# Reshaping a minibinder against a bacterial DUF4258 protein

The starting design is a helical, 78-residue minibinder that lies against a helix of its target, a bacterial DUF4258 domain-containing protein, and reaches the neighboring strand and loop.

Starting design: MSGLSKKEQLELLKEKVKEKGGESKFGKLAIERIELAIKYLDPEDQEAFIKFLVSNKKIKEKYFKNLGIDLDEFFKNQ

Target: MVSYVNSPKVRFSRHAIQRMFERSIPSSVVAQVARNGAIIEDYPNDAPSPSRLQLGWNGGYPLHVVVAQDPDGSLTVITTYIPELDRWEGNYRRRKKK

Predicted structure:
């Protein structure tokens, strides 16, 4: 069964590349999460394009990727980071309350 | 000032990392990010990326010091 089209092209902003340096995150993992990660927050009013926060995994480590949906069908990674349990619930999907 | 474009300077840095330790974990990661900067950034963003590298002590120590690459000297000489 084939129920999808070609995987979207993933582009990287300068900010995303800098974050990947700072946090030693492989680009292949970031791209996989941008394409296939679970959408945990939606930012439809982001400029210049709507974006969303997606959750995925780098081995056993959680990864958050903010990805914008470009008009041409491509995805642009805006930023990425490793969510920490002092700020996120144990499933990394919801922010902790104080 | 260097006569090389920012893209050309990044290409040379990539080759230097490959030469000095391109098979190491951090060497591979540095090459990967430099390649992304070459591929996806326009010249203005490439310049900003180079400034980010030169100004970031943690990145210089983590990715370049153990390879014997002094980024300040590298970009000064380009």
């Amino acid at each position: 069964m084939v129920s999808y089209v070609n995987s979207p092209k993933v582009r990287f902003s300068r900010h995303a590349i800098q974050r990947m340096f700072e946090r030693s995150i492989p680009s292949s993992v970031v791209a996989q999460v941008a394409r296939n990660g679970a959408i945990i927050e939606d930012y439809p009013n982001d400029a210049p394009s709507p974006s969303r926060l997606q959750l995925g995994w780098n081995g056993g480590y959680p990864l958050h990727v903010v990805v914008a949906q470009d008009p041409d069908g491509s995805l642009t990674v805006i930023t990425t980071y490793i969510p920490e349990l002092d700020r996120w619930e144990g499933n990394y999907r919801r922010r902790k309350k104080k | 000032m260097s006569g090389l474009s920012k893209k050309e300077q990044l290409e040379l840095l990539k080759e230097k990392v490959k030469e000095k330790g391109g098979e190491s974990k951090f060497g591979k990661l540095a090459i990967e990010r430099i390649e992304l900067a070459i591929k996806y950034l326009d010249p203005e963003d490439q310049e900003a990326f180079i400034k980010f590298l030169v100004s970031n002590k943690k990145i210089k120590e983590k990715y370049f010091k153990n390879l014997g690459i002094d980024l300040d000297e590298f970009f000064k000489n380009q």

The binder's second helix runs along the site, from L29 at the target's P26, through R33 and L36 over target I17 and M20, to Y40 at the target's strand. Binder L41 and D45 meet target R14, while F49, F52, L53, I59 and Y63, from the third and fourth helices, surround target F21.

All structures and outcomes here are computed, and none has been checked by experiment. Each step modifies the best design so far, called the reference, and its swaps are kept only if the variant outperforms it.

## Step 1: L29F and F52W

Binder L29 rests on target P26, and F52 covers target Q18, F21 and E22. Enlarging both is predicted to be beneficial, and this becomes the reference. F29 shifts to target S24, W52 keeps the same partners, and binder F49 gains target Q18. The broader indole may cover the helix more fully, though either swap could be responsible.

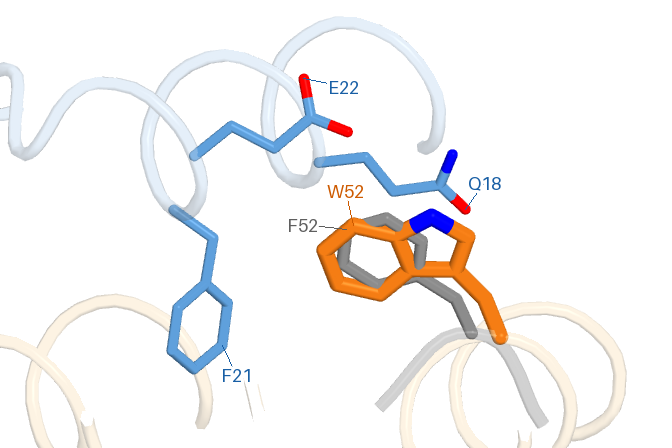
F52W beside target Q18, F21 and E22, with the old side chain gray, the new one orange and target residues blue. Dashes in these pictures mark polar contacts in a single prediction; the text counts only contacts that most of the models share.

## Step 2: L41E and W52Y

L41 lies against target R14 and I17, and W52 against target Q18, F21 and E22. The variant underperforms badly in silico. No reliable binding mode emerges, so there are no contacts to interpret. Glutamate might seem a natural partner for arginine, but it probably serves the greasy isoleucine poorly.

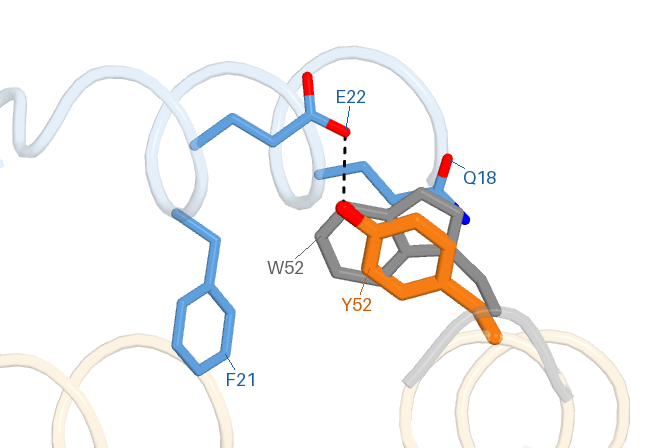
W52Y with target Q18, F21 and E22.

## Step 3: L41Y and I59Y

Tyrosines replace both L41, on target R14 and I17, and I59, on target F21 and E22. The calculation strongly disfavors the pair and cannot place the binder with confidence. One or both rings may be too bulky for spaces that suit branched aliphatic side chains.

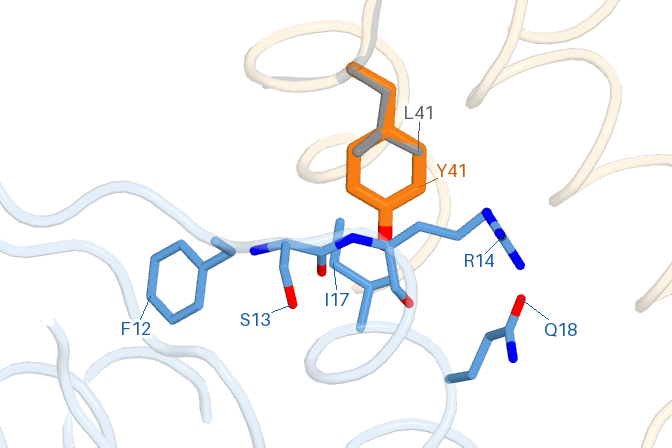
L41Y, overlaid on the earlier pose, near target F12, S13, R14, I17 and Q18.

## Step 4: F49L and K62Q

F49 touches target I17, Q18 and F21, while K62 hydrogen-bonds to target S24. This variant outperforms the reference in silico and replaces it. L49 sits against target R14 and I17, and Q62 only grazes target F21 and S24. Binder E32 picks up target P26, but A30 loses target F21. The contacts offer no clear explanation for the gain.

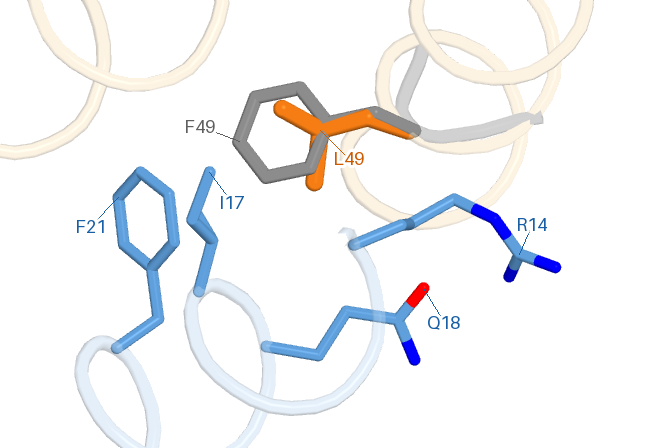
F49L among target R14, I17, Q18 and F21.

## Step 5: F29M and Y63D

F29 leans on target S24 and P26; Y63 lies against target F21 and hydrogen-bonds to its backbone. Together the swaps are predicted to be deleterious. M29 reaches target F21 and S24, but D63 finds no lasting partner. Although binder F64 now meets F21, trading an aromatic neighbor for a short carboxylate is a plausible cost.

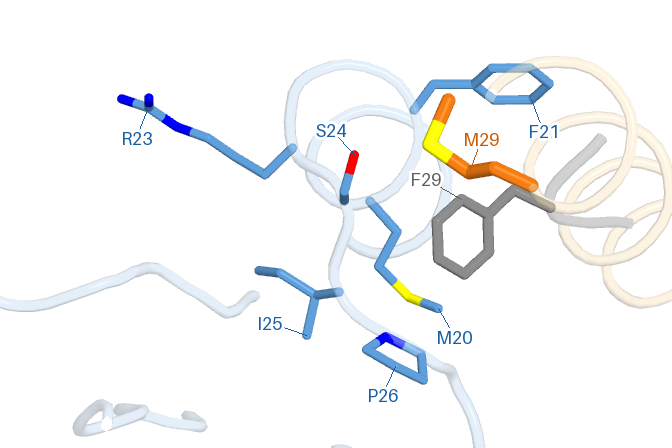
F29M near target M20, F21 and the R23–P26 stretch.

## Step 6: R33F and L41E

R33 covers target M20 and F21 and hydrogen-bonds to the backbone of target M20, R23 and I25. L41 touches target S13, R14 and I17. The combination is heavily disfavored by the calculation. F33 contacts target I17 and F21 without those hydrogen bonds, and E41 disengages. L41E also appeared in step 2, which casts suspicion on it without isolating it.

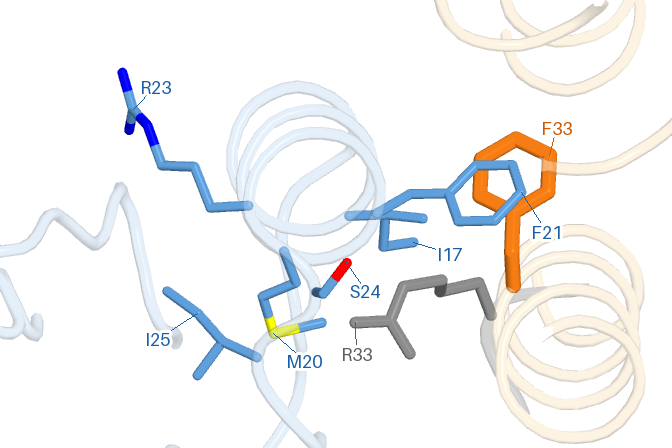
R33F with target I17, M20, F21, R23, S24 and I25.

## Step 7: F29V, L36V and D45Q

F29 contacts target S24 and P26, L36 sits on target F12, I17 and M20, and D45 forms a salt bridge with target R14. In silico, the variant falls far below the reference. V29 loses touch, V36 no longer reaches M20, and Q45 offers R14 a hydrogen bond without charge pairing. Binder E32 also loses its bond to the backbone of target S27. Thinner packing and weaker electrostatics may add up.

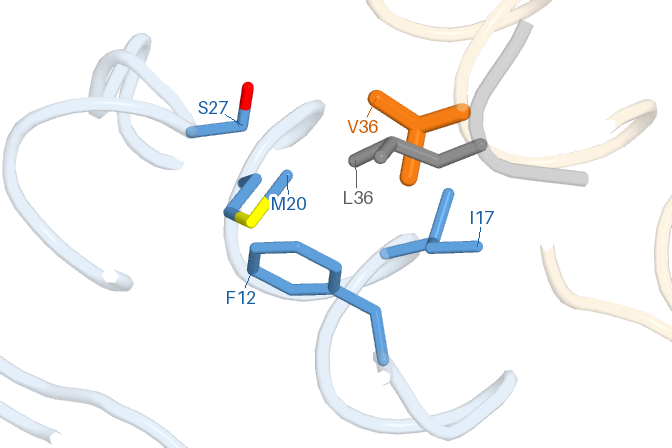
L36V facing target F12, I17, M20 and S27.

## Step 8: F26P, F29A and Y63F

Binder F26 just brushes target S24, F29 lies on target S24 and P26, and Y63 engages both the ring and backbone of target F21. The predicted effect is neutral, so the reference stays. The new proline and alanine make no persistent contact, while F63 still meets F21 without the hydrogen bond. This suggests that the rings at 26 and 29 and the hydroxyl at 63 are dispensable here.

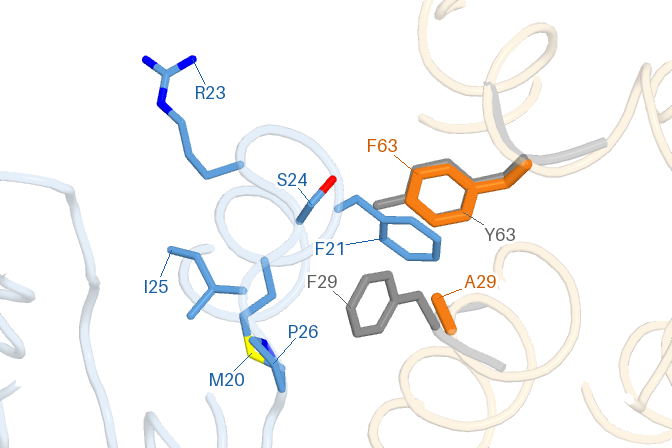
Y63F and F29A near target M20, F21 and R23–P26.

## Step 9: F29L, R33F and L49F

Two swaps restore starting residues: one at F29, on target S24 and P26, and one at L49, on target R14 and I17. The third replaces R33, with its hydrogen bonds to the target's backbone. The calculation favors this set, and it becomes the reference.

L29 keeps the same partners, F33 settles against target M20, F21 and I25, and F49 spans target R14, I17, Q18 and F21. Binder A30 and F64 also gain F21. A fuller hydrophobic enclosure of that ring seems to outweigh the lost hydrogen bonds. R33F works in this company, with L41 intact, which further implicates L41E in step 6.

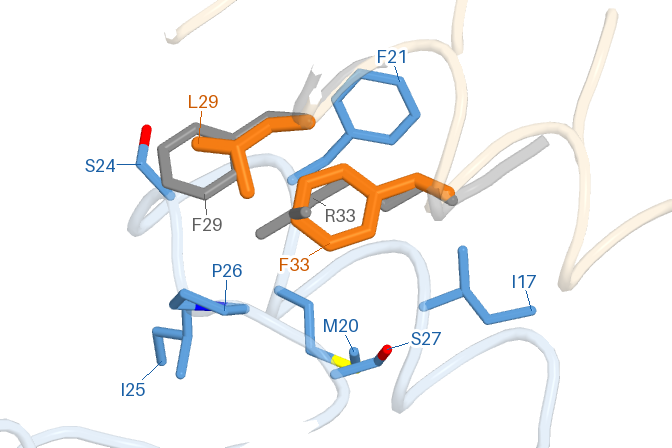
R33F and F29L beside target I17, M20, F21 and S24–S27.

## Step 10: A30K and F33L

A30 touches target F21, and F33 covers target M20, F21 and I25. The pair underperforms in silico. K30 adds hydrogen bonds to target S24 and the F21 backbone, but binder Y63 loses those same bonds along with its packing, and L33 falls short of I25. The lysine appears to displace the tyrosine, so its new bonds may add little.

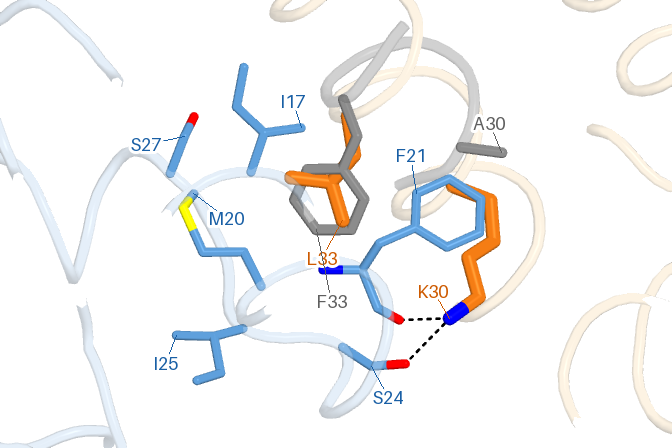
F33L and A30K with target I17, M20, F21, S24, I25 and S27.

## Step 11: L29E and I59E

Glutamates replace L29, on target S24 and P26, and I59, on target F21 and E22. The change is predicted to be deleterious. E29 hydrogen-bonds to S24, whereas E59 leaves F21 and only skims E22. Since position 29 tolerated alanine, the likelier problem is at 59, where an acid gives up nonpolar packing and approaches a like charge.

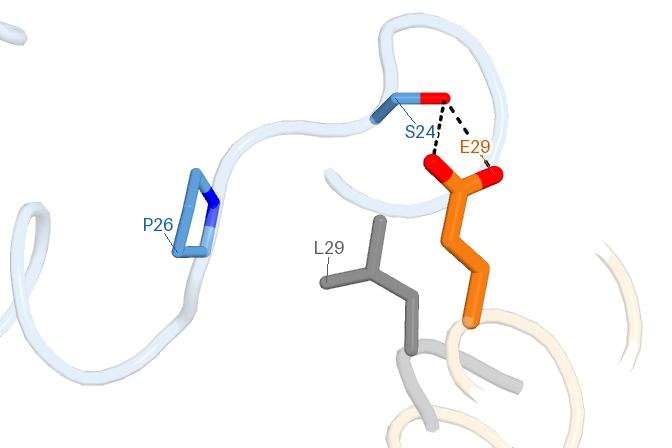
L29E next to target S24 and P26.

## Step 12: E32P, A37E and A48Y

E32 hydrogen-bonds to the side chain and backbone of target S27, A37 lightly touches target I17, and A48 abuts target R14. The calculation disfavors this variant by a wide margin and yields no dependable complex. Proline could distort the second helix, and larger residues could crowd either alanine site, but these effects cannot be separated.

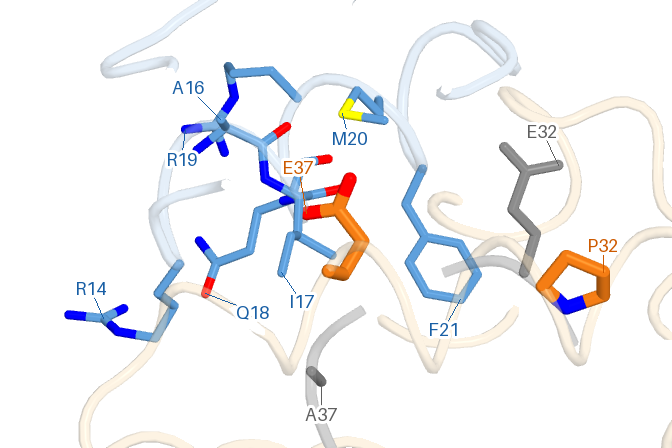
E32P and A37E, overlaid on the earlier pose, with target R14 and A16–F21.

## Step 13: F26Y, L36I and Y40P

Binder F26 grazes target S24, and L36 contacts target F12 and I17. Y40 lies over target R11 and F12 and hydrogen-bonds to the backbone of target V10. The reference outperforms this variant in silico. Y26 and I36 behave much like their predecessors, but P40 retains only a faint contact with F12. Losing hold of the strand is the likely cost.

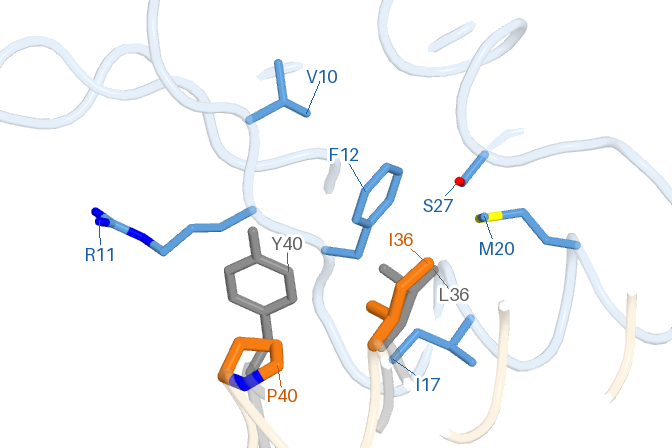
L36I and Y40P by target V10, R11, F12, I17, M20 and S27.

## Step 14: D45E and W52L

D45 pairs with target R14, and W52 spreads across target Q18, F21 and E22. These swaps are disfavored by the calculation. E45 keeps the charge yet loses the salt bridge, and L52 reaches only Q18. A new hydrogen bond from binder N56 to target E22 does not compensate. Both the acid's length and the ring's breadth may matter.

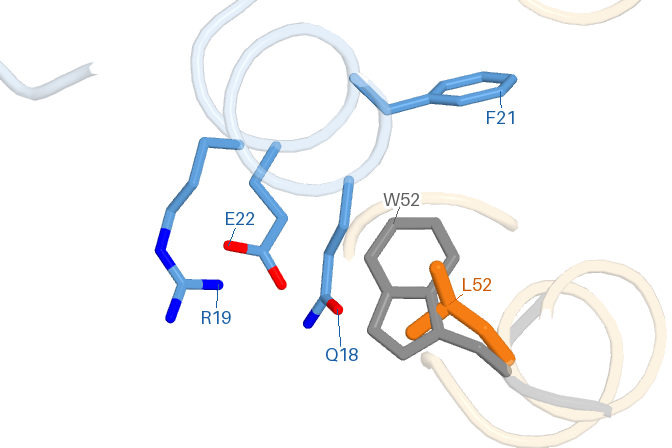
W52L against target Q18, R19, F21 and E22.

## Step 15: F26S and Y40V

Binder F26 is at the fringe of target S24, while Y40 holds the target's strand from V10 to F12. The predicted effect is deleterious. S26 has no stable contact, and V40 merely brushes target F12 and I17. As with proline, a short residue at 40 misses the V10 backbone, which strengthens the case for tyrosine.

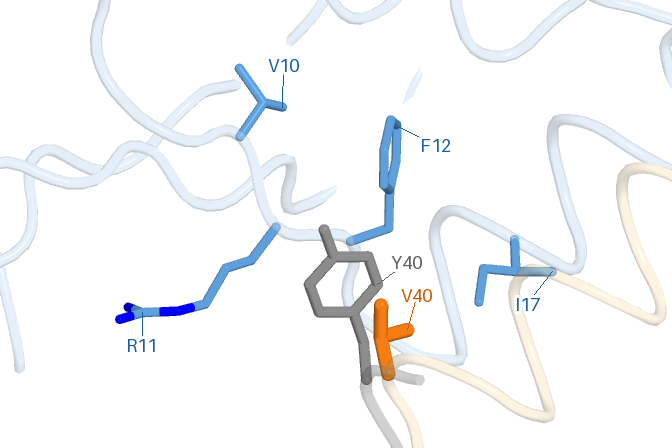
Y40V beside target V10, R11, F12 and I17.

## Step 16: A37E and F49Y

A37 just reaches target I17, and F49 contacts target R14, I17, Q18 and F21. The variant underperforms severely in silico. E37 now presses against I17, Y49 keeps only F21, and binder F33 loses target I25. A carboxylate and a hydroxyl probably both sit poorly in this nonpolar center, which accepts leucine or phenylalanine at 49.

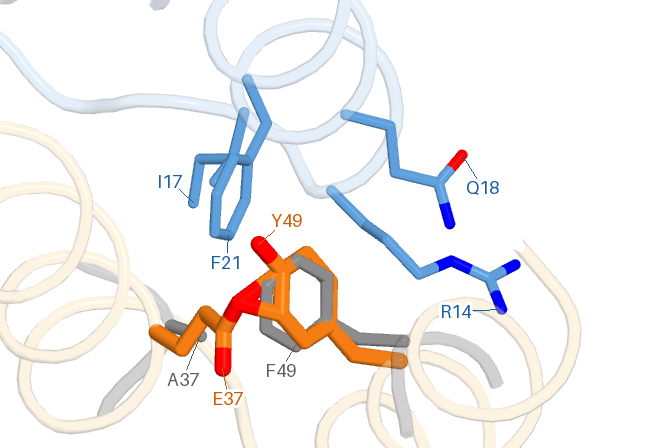
F49Y and A37E with target R14, I17, Q18 and F21.

## Step 17: F26Y, A37F and Y63L

Binder F26 and A37 make glancing contacts with target S24 and I17, respectively. Y63 lies on target F21 and hydrogen-bonds to its backbone and to target S24. The swaps are predicted to be strongly deleterious, and the binder's placement becomes uncertain. Crowding at 37 would fit the glutamate variants too, although losing the ring at 63 may contribute.

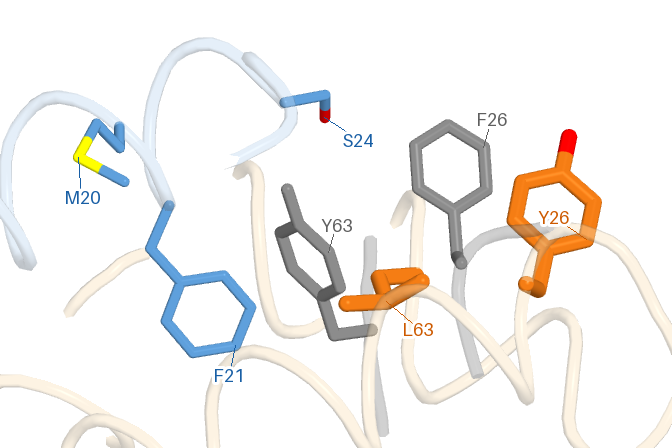
Y63L and F26Y near target M20, F21 and S24.

## The final design

The best design is the one from step 9: MSGLSKKEQLELLKEKVKEKGGESKFGKLAIEFIELAIKYLDPEDQEAFIKWLVSNKKIKEQYFKNLGIDLDEFFKNQ

It differs from the start by R33F, F52W and K62Q, outperforms it by a wide margin in silico, and has a confidently predicted interface.

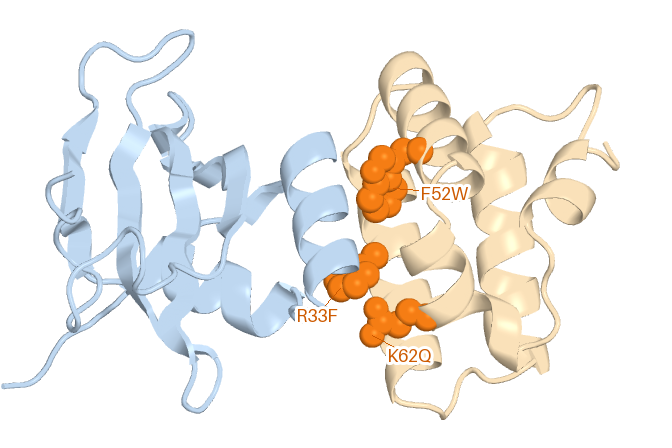
The final complex, with the target pale blue, the binder pale orange and side chains changed from the start as orange spheres.

## What this target wants

The predictions favor a hydrophobic cradle around target I17, M20 and F21. The binder supplies it with F33, F49 and W52, supported by L36, L53, I59 and an aromatic ring at 63. Around that center, they favor leucine at 41 against target R14 and I17, aspartate at 45 for the R14 salt bridge, and tyrosine at 40 to reach the target's strand. Binder E32 holds target S27 at the other end, while binder positions 26 and 29 look more forgiving.

Because swaps always came in groups, each preference is an inference. The calculations argue for keeping binder positions 30 and 37 small, and against acids at 37, 41, 59 or 63, tyrosine at 41 or 49, proline at 32, and short side chains at 40. Here, additional polar contacts do not appear to repay lost nonpolar packing.